# Side-chain replacements in a nanobody against a bacterial HIT domain protein

The site on this bacterial HIT domain-containing protein poses two chemical problems at once. A strand offers backbone groups that need hydrogen-bond partners, while its side chains and those of a nearby helix form a largely nonpolar surface to be covered.

Target sequence: MTRGHTLVIPKRHVASYFDLHEPEVNAIHKMLSMTKKNLEEQDKTVTGFNVGVNVGKDAGQSIFHVHVHLIPRRKGDMENPQGGVRGVIPSKRTY

Starting nanobody (VHH): EVQLLESGGGEVQPGGSLRLSCAASGFTVGDYDMSWYRQAPGKQREWVSVIKRDGSTDYAESVKGRFTISRDNAKNTLYLQMSSLRAEDTAVYYCVRIDQPTGPFADVIVLYWGQGTLVTVKP

Predicted starting complex, target first:
């Protein structure tokens, strides 16, 4: 876990991000936005973020309840950050 | 700024004991439900224990009777006293603050995670 890694989780037991109700999606987005702002204000080393979910076992979902990850990123925390979330399949991070 | 800093991990023999600590800053530990989670190599993250705002506690079945969660509000610190340790307790242990917002955010839970502390129980 990186410093400031946050999970936003719906209270309703729902396995897929795509089955979230619109009010839940809105609450998650607003919470992510507020948390991002707070992290940036309190820790000036935070210069980027990844936002992501794993949907389905083959995408690495291990708990079948939606977990939305907010991952703070800092200069030099990864040698090759280019590609970002495309790096979930390392051989396809670049085109 | 919310920060959670775990310590007290290390190597221990089977049957041994360790006390994990989680120093909190940016909030008061007594105002939130606080929890320990763990993740063994190659396994799913699992819940271990919770201490709720009202002081009530609960434990995963696999650790009941061996682990005790507690807090010290004066030191703003969460503890996990682990006893009768077994090889299967080998994992990275995470301190977690659980937020259950009210009002417009009442449909979500927010987990704030520490960096983790490694516990190794020798075979």
């Amino acid at each position: 876990m990186t410093r400031g890694h946050t999970l936003v989780i719906p209270k309703r037991h729902v396995a897929s991000y795509f089955d979230l109700h619109e009010p839940e999606v809105n609450a998650i987005h607003k919470m992510l936005s507020m948390t991002k702002k707070n992290l940036e204000e309190q820790d000036k080393t935070v210069t980027g973020f990844n936002v992501g979910v794993n949907v389905g076992k083959d995408a690495g979902q291990s708990i079948f309840h939606v977990h939305v990850h907010l991952i703070p990123r800092r200069k030099g925390d990864m040698e090759n950050p280019q590609g970002g979330v495309r790096g979930v399949i390392p051989s396809k991070r670049t085109y | 700024e919310v920060q959670l800093l775990e310590s007290g991990g290390g190597e221990v023999q089977p049957g041994g004991s360790l006390r994990l600590s989680c120093a909190a800053s940016g909030f008061t530990v007594g105002d939130y439900d606080m929890s320990w989670y763990r993740q063994a190599p190659g396994k799913q993250r699992e819940w271990v224990s919770v201490i709720k705002r009202d002081g009530s506690t609960d434990y995963a079945e696999s650790v009941k009777g061996r682990f005790t969660i507690s807090r010290d509000n004066a030191k703003n610190t969460l503890y996990l006293q682990m006893s009768s340790l077994r090889a299967e307790d080998t994992a990275v242990y995470y301190c977690v603050r659980i937020d259950q917002p009210t009002g417009p955010f009442a449909d979500v839970i927010v987990l704030y995670w520490g960096q983790g502390t490694l516990v190794t129980v020798k075979p």

Residues are numbered sequentially along each chain, without an antibody numbering scheme. All structures, and every gain, loss or lack of change, are computational estimates rather than measurements.

In the starting model, the binder's CDR3 loop runs along the target strand, with binder Asp107, Ile109 and Leu111 making backbone hydrogen bonds to target Lys11, Ile9 and Leu7, respectively. Binder Phe105, Val108 and Val110 reach the helix, and framework residues add contacts around the loop.

Round 1. I109V leaves predicted binding unchanged. Binder Ile109 pairs with the backbone of target Ile9 and rests against target Lys11. Valine, also branched and nonpolar, could plausibly do the same, but the variant cannot be placed reliably enough to tell. The starting design remains the current lead.

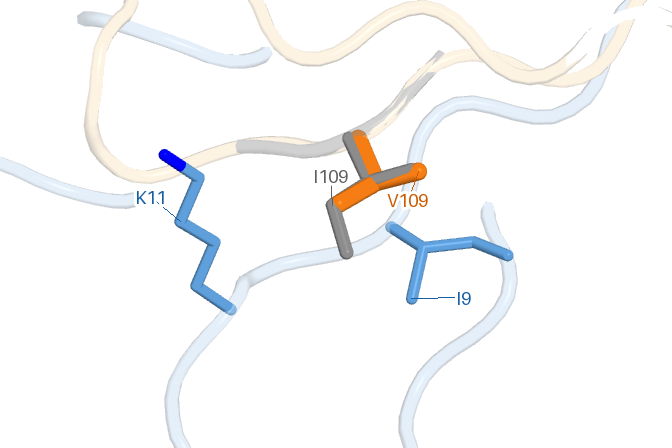
I109V with target Ile9 and Lys11, showing the old side chain in gray, the new one in orange and target residues in blue. Throughout, dashed lines are the polar contacts of just the one model drawn; the discussion ignores those that don't recur across predictions.

Round 2. A106T is predicted to be harmful and is not kept. Binder Ala106 uses its backbone to hydrogen-bond to target Lys11. A branched threonine may make that loop geometry harder to adopt, although the variant's position on the target is too uncertain to show a cause.

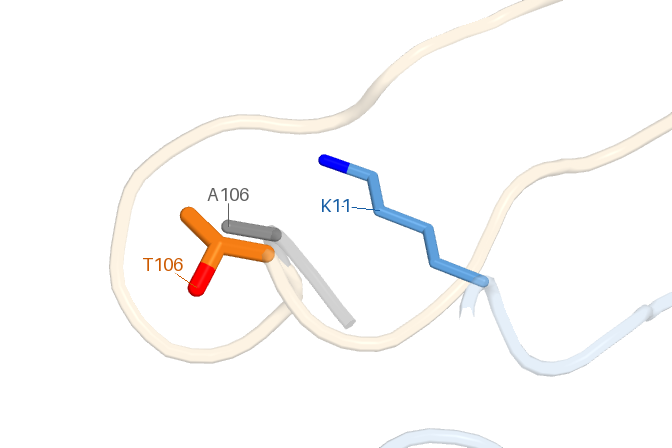
A106T beside target Lys11.

Round 3. L111E improves predicted binding and gives a new lead. Binder Glu111 keeps the backbone bond to target Leu7 and the packing against Ile9. In this model it no longer packs against Leu7, and binder Val108 loses touch with target Ala27. No salt bridge appears, and these contacts do not explain the gain.

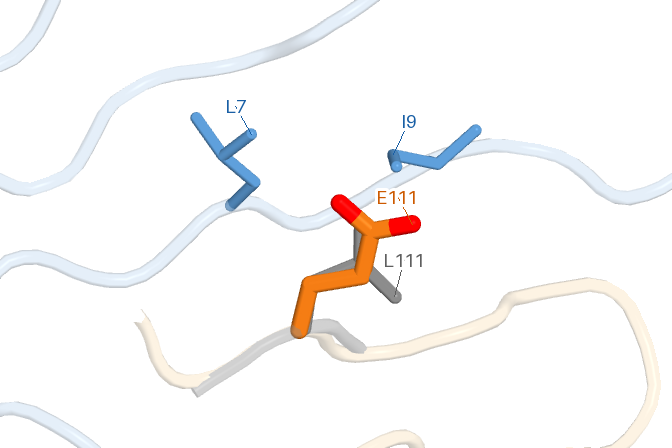
L111E with target Leu7 and Ile9.

Round 4. With V108D, the design ranks far worse than the current lead, so valine stays. Binder Val108 lies against target Val8, near the nonpolar face of the helix. The aspartate variant has no dependable modelled arrangement, but the cost of stripping water from a carboxylate in such surroundings is a likely cause.

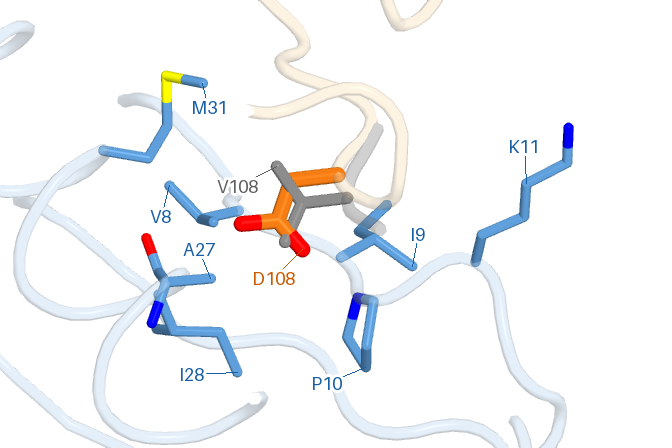
V108D among target Val8, Ala27, Ile28, Met31 and neighbouring residues.

Round 5. P104A is predicted to be harmless, but brings no gain and is not carried forward. Proline and alanine at this CDR3 position both only graze target Ala27, which suggests that the proline ring contributes little to the interface.

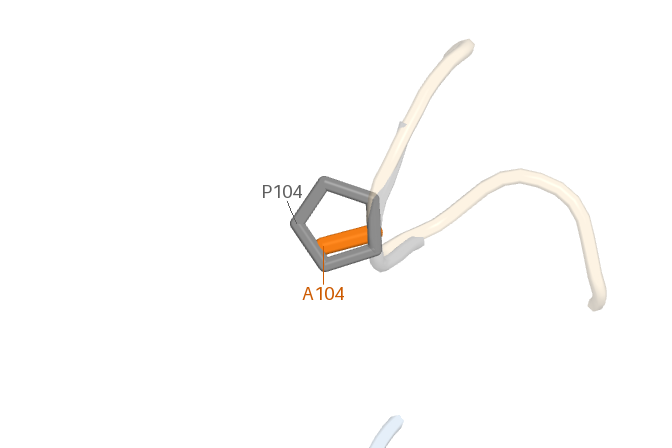
P104A, with no target residue near enough to be drawn.

Round 6. Y112F ranks about level with the current lead, which stands. Both aromatic rings sit against target Thr6, so the hydroxyl of binder Tyr112, at the end of CDR3, appears dispensable.

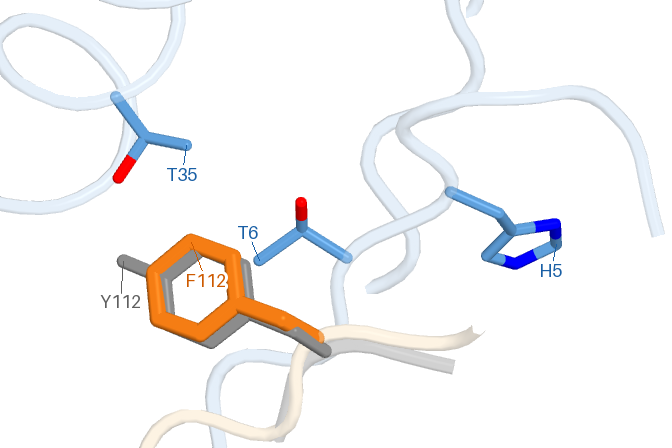
Y112F with target His5, Thr6 and Thr35.

Round 7. D107V reduces predicted binding and is dropped. The backbone bond from binder position 107 moves from target Lys11 to Ile9, and the nanobody shifts. Binder Gly103 now bonds to target Lys11, while binder Phe105 trades target Lys30 for Glu24 and Ala27. Binder Gln44 and Pro101 lose their contacts with target Ser62 and Met31, respectively. Aspartate may help hold the loop in a more favorable alignment.

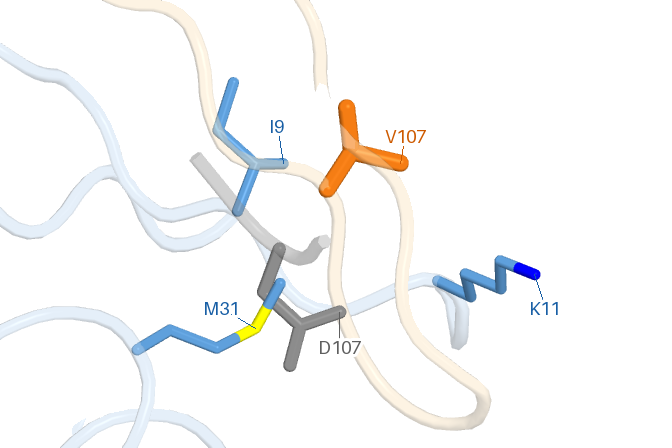
D107V with target Ile9, Lys11 and Met31, the old binder laid onto the new pose.

Round 8. The V108L variant is predicted to bind more tightly and becomes the current lead, with Glu111 retained. Where binder Val108 contacts only target Val8, leucine also reaches Ala27, Ile28 and Met31. Elsewhere, binder Phe105 gains target Ala27, and framework Arg45 meets target Met1. The longer nonpolar side chain probably fills the space between strand and helix more completely.

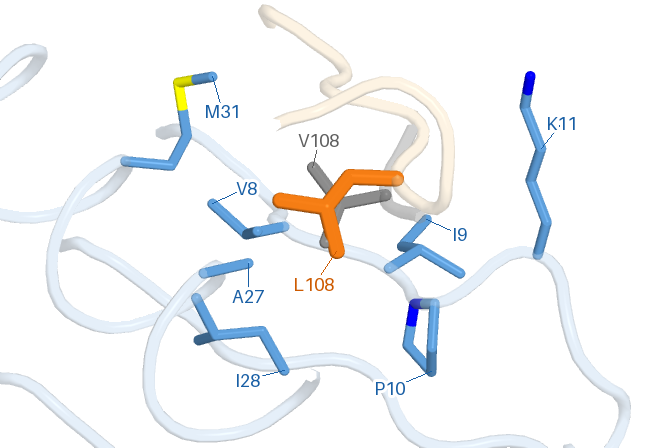
V108L among target Val8, Ala27, Ile28, Met31 and neighbouring residues.

Round 9. E111N ranks worse and is set aside. In the current lead's model, binder Glu111 lies across both target Leu7 and Ile9. Asparagine preserves the backbone bond to Leu7 but loses both packing contacts. Its shorter reach, its lack of charge or both could be responsible.

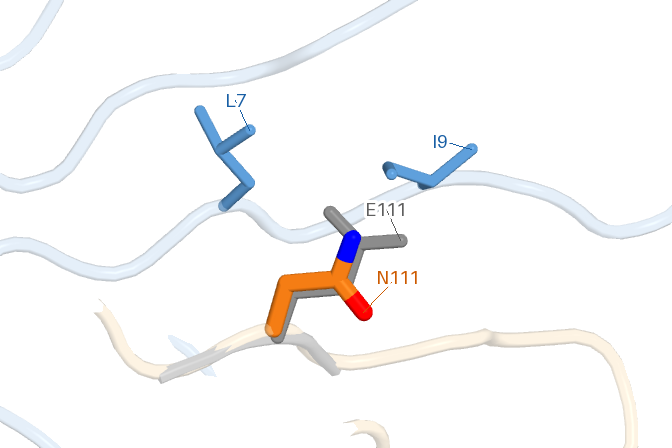
E111N with target Leu7 and Ile9.

Round 10. E111A is also predicted to be harmful, and glutamate stays. Binder Ala111 still bonds to the backbone of target Leu7 but packs against neither Leu7 nor Ile9. The side chain therefore seems to add something that backbone pairing alone cannot supply.

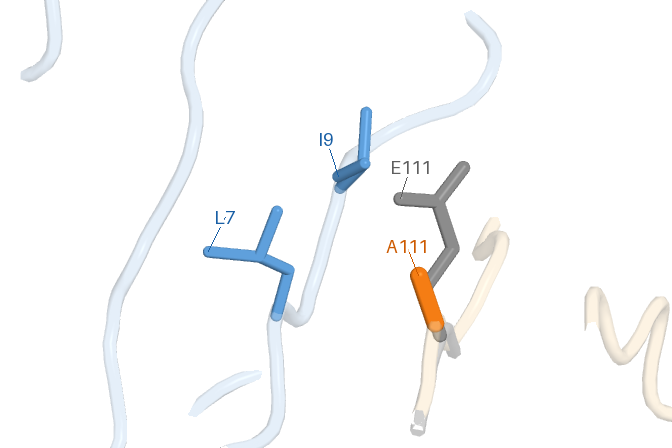
E111A beside target Leu7 and Ile9.

Round 11. D107E sharply reduces predicted binding and is rejected. As with valine, the backbone partner of binder position 107 switches from target Lys11 to Ile9. Framework Gln115 also loses its contact with target Arg3. Since the charge is preserved, aspartate's particular length and shape probably matter, though the contacts do not explain why the penalty is so large.

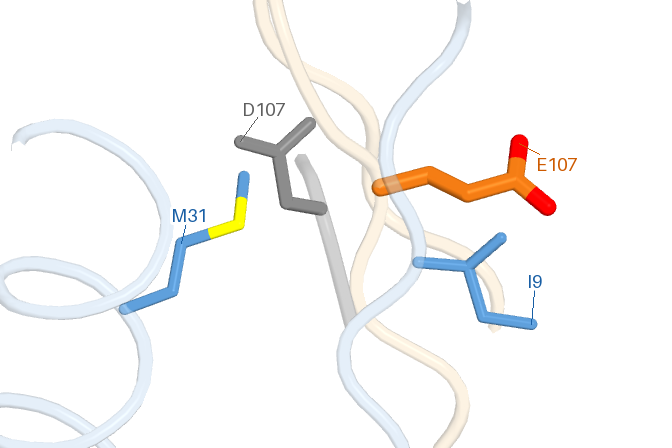
D107E with target Ile9 and Met31, the old binder laid onto the new pose.

Round 12. After Y112Q, predicted binding is essentially unchanged, and the current lead keeps tyrosine. Binder Gln112 only brushes target His5 and Thr6, whereas the ring rests on Thr6. That aromatic contact appears to be worth little.

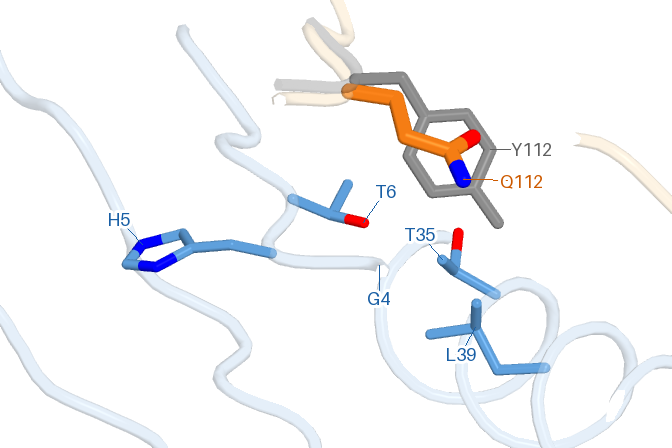
Y112Q with target Gly4, His5, Thr6, Thr35 and Leu39.

Round 13. The F105D variant is predicted to bind more weakly and is not kept. Binder Phe105 spreads over Ala27, Lys30, Met31 and Met34 of the target helix, while aspartate retains only Met31. Lost nonpolar coverage is the likely cause, and no compensating salt bridge to Lys30 appears.

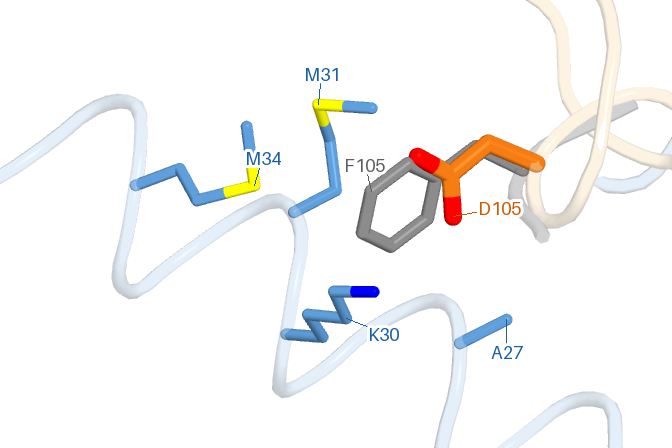
F105D with target Ala27, Lys30, Met31 and Met34.

Round 14. E111W ranks worse, leaving the current lead in place. Binder Trp111 keeps the backbone bond to target Leu7 and the packing on Leu7 and Ile9. A like-charge approach between binder Glu1 and target Asp43 even disappears, so the contacts do not account for the loss. Leucine also ranks below glutamate, which suggests that nonpolar bulk is not enough here.

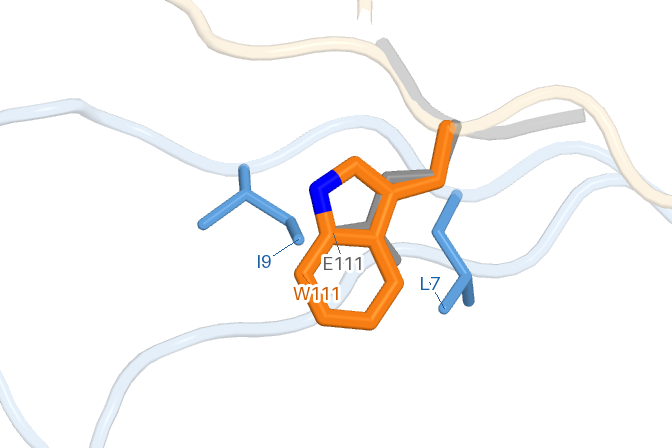
E111W with target Leu7 and Ile9.

Round 15. Y112L is predicted to be helpful and joins Leu108 and Glu111 in the current lead. The packing partner of binder position 112 changes from target Thr6 in the strand to Gly4 in the preceding loop. Glycine leaves its backbone accessible, and a compact aliphatic group may fit against it better than a ring does.

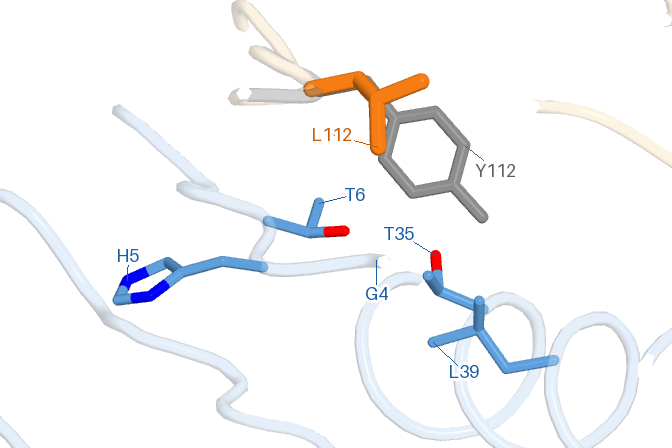
Y112L with target Gly4, His5, Thr6, Thr35 and Leu39.

Round 16. L112S reduces predicted binding, so leucine is retained. Binder Ser112 gives up target Gly4 and makes only glancing contact with His5. Binder Glu111 regains packing on target Leu7, without making up the difference. Serine is probably too small and polar to stand in for leucine.

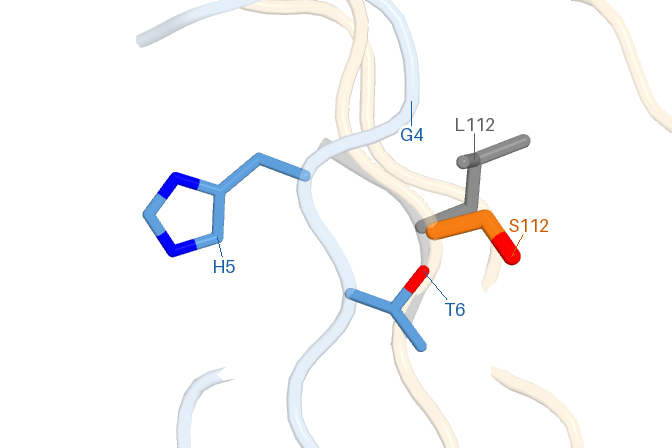
L112S with target Gly4, His5 and Thr6.

Round 17. L112F ranks worse than the current lead and is not adopted. The ring at binder position 112 returns to target Thr6 and leaves Gly4. Binder Pro101 and Trp113 gain contacts with target Met31 and His5, respectively, while binder Gln3 loses target Arg3. Both side chains are nonpolar, so leucine's advantage seems to involve its shape.

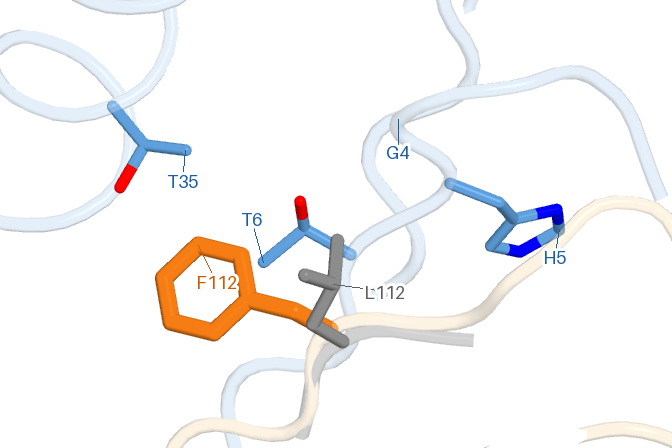
L112F with target Gly4, His5, Thr6 and Thr35.

The best design overall is the lead from round 15, carrying V108L/L111E/Y112L. It ranks far better than the start, and its interface is predicted with confidence.

Final sequence: EVQLLESGGGEVQPGGSLRLSCAASGFTVGDYDMSWYRQAPGKQREWVSVIKRDGSTDYAESVKGRFTISRDNAKNTLYLQMSSLRAEDTAVYYCVRIDQPTGPFADLIVELWGQGTLVTVKP

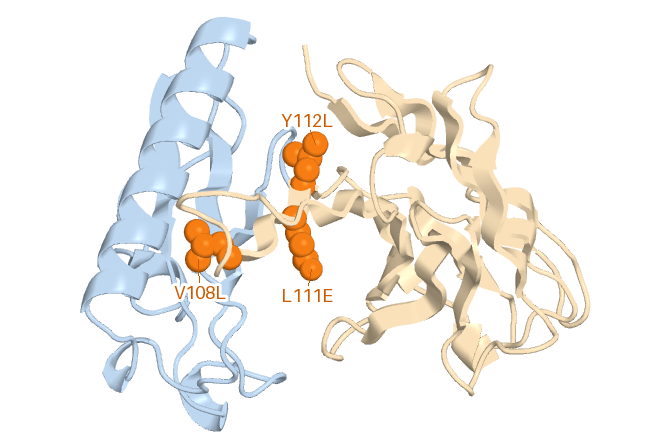
The whole final complex, with the target in pale blue, the binder in pale orange and side chains that differ from the start as orange spheres.

For this target, the predictions favor a binder that pairs along the strand and covers the adjacent helix. Binder Asp107, Ile109, Glu111 and framework Trp113 make backbone bonds to target Lys11, Ile9, Leu7 and His5, respectively. Nonpolar coverage comes from the binder's aromatic Phe105 on the helix, a leucine at 108 long enough to span strand and helix, and the untested Val110 on target Met31. Among the residues tried, the models prefer a small alanine at binder position 106, aspartate at 107, glutamate at 111 and an aliphatic leucine at 112. Alanine at 104 and valine at 109 appear tolerated, the latter without a reliable structure.

The predictions argue most strongly against aspartate at binder position 108 and glutamate at 107. They also disfavor aspartate at 105, threonine at 106 and valine at 107, along with trading Glu111 for a shorter neutral or bulky nonpolar residue, or Leu112 for serine or an aromatic ring.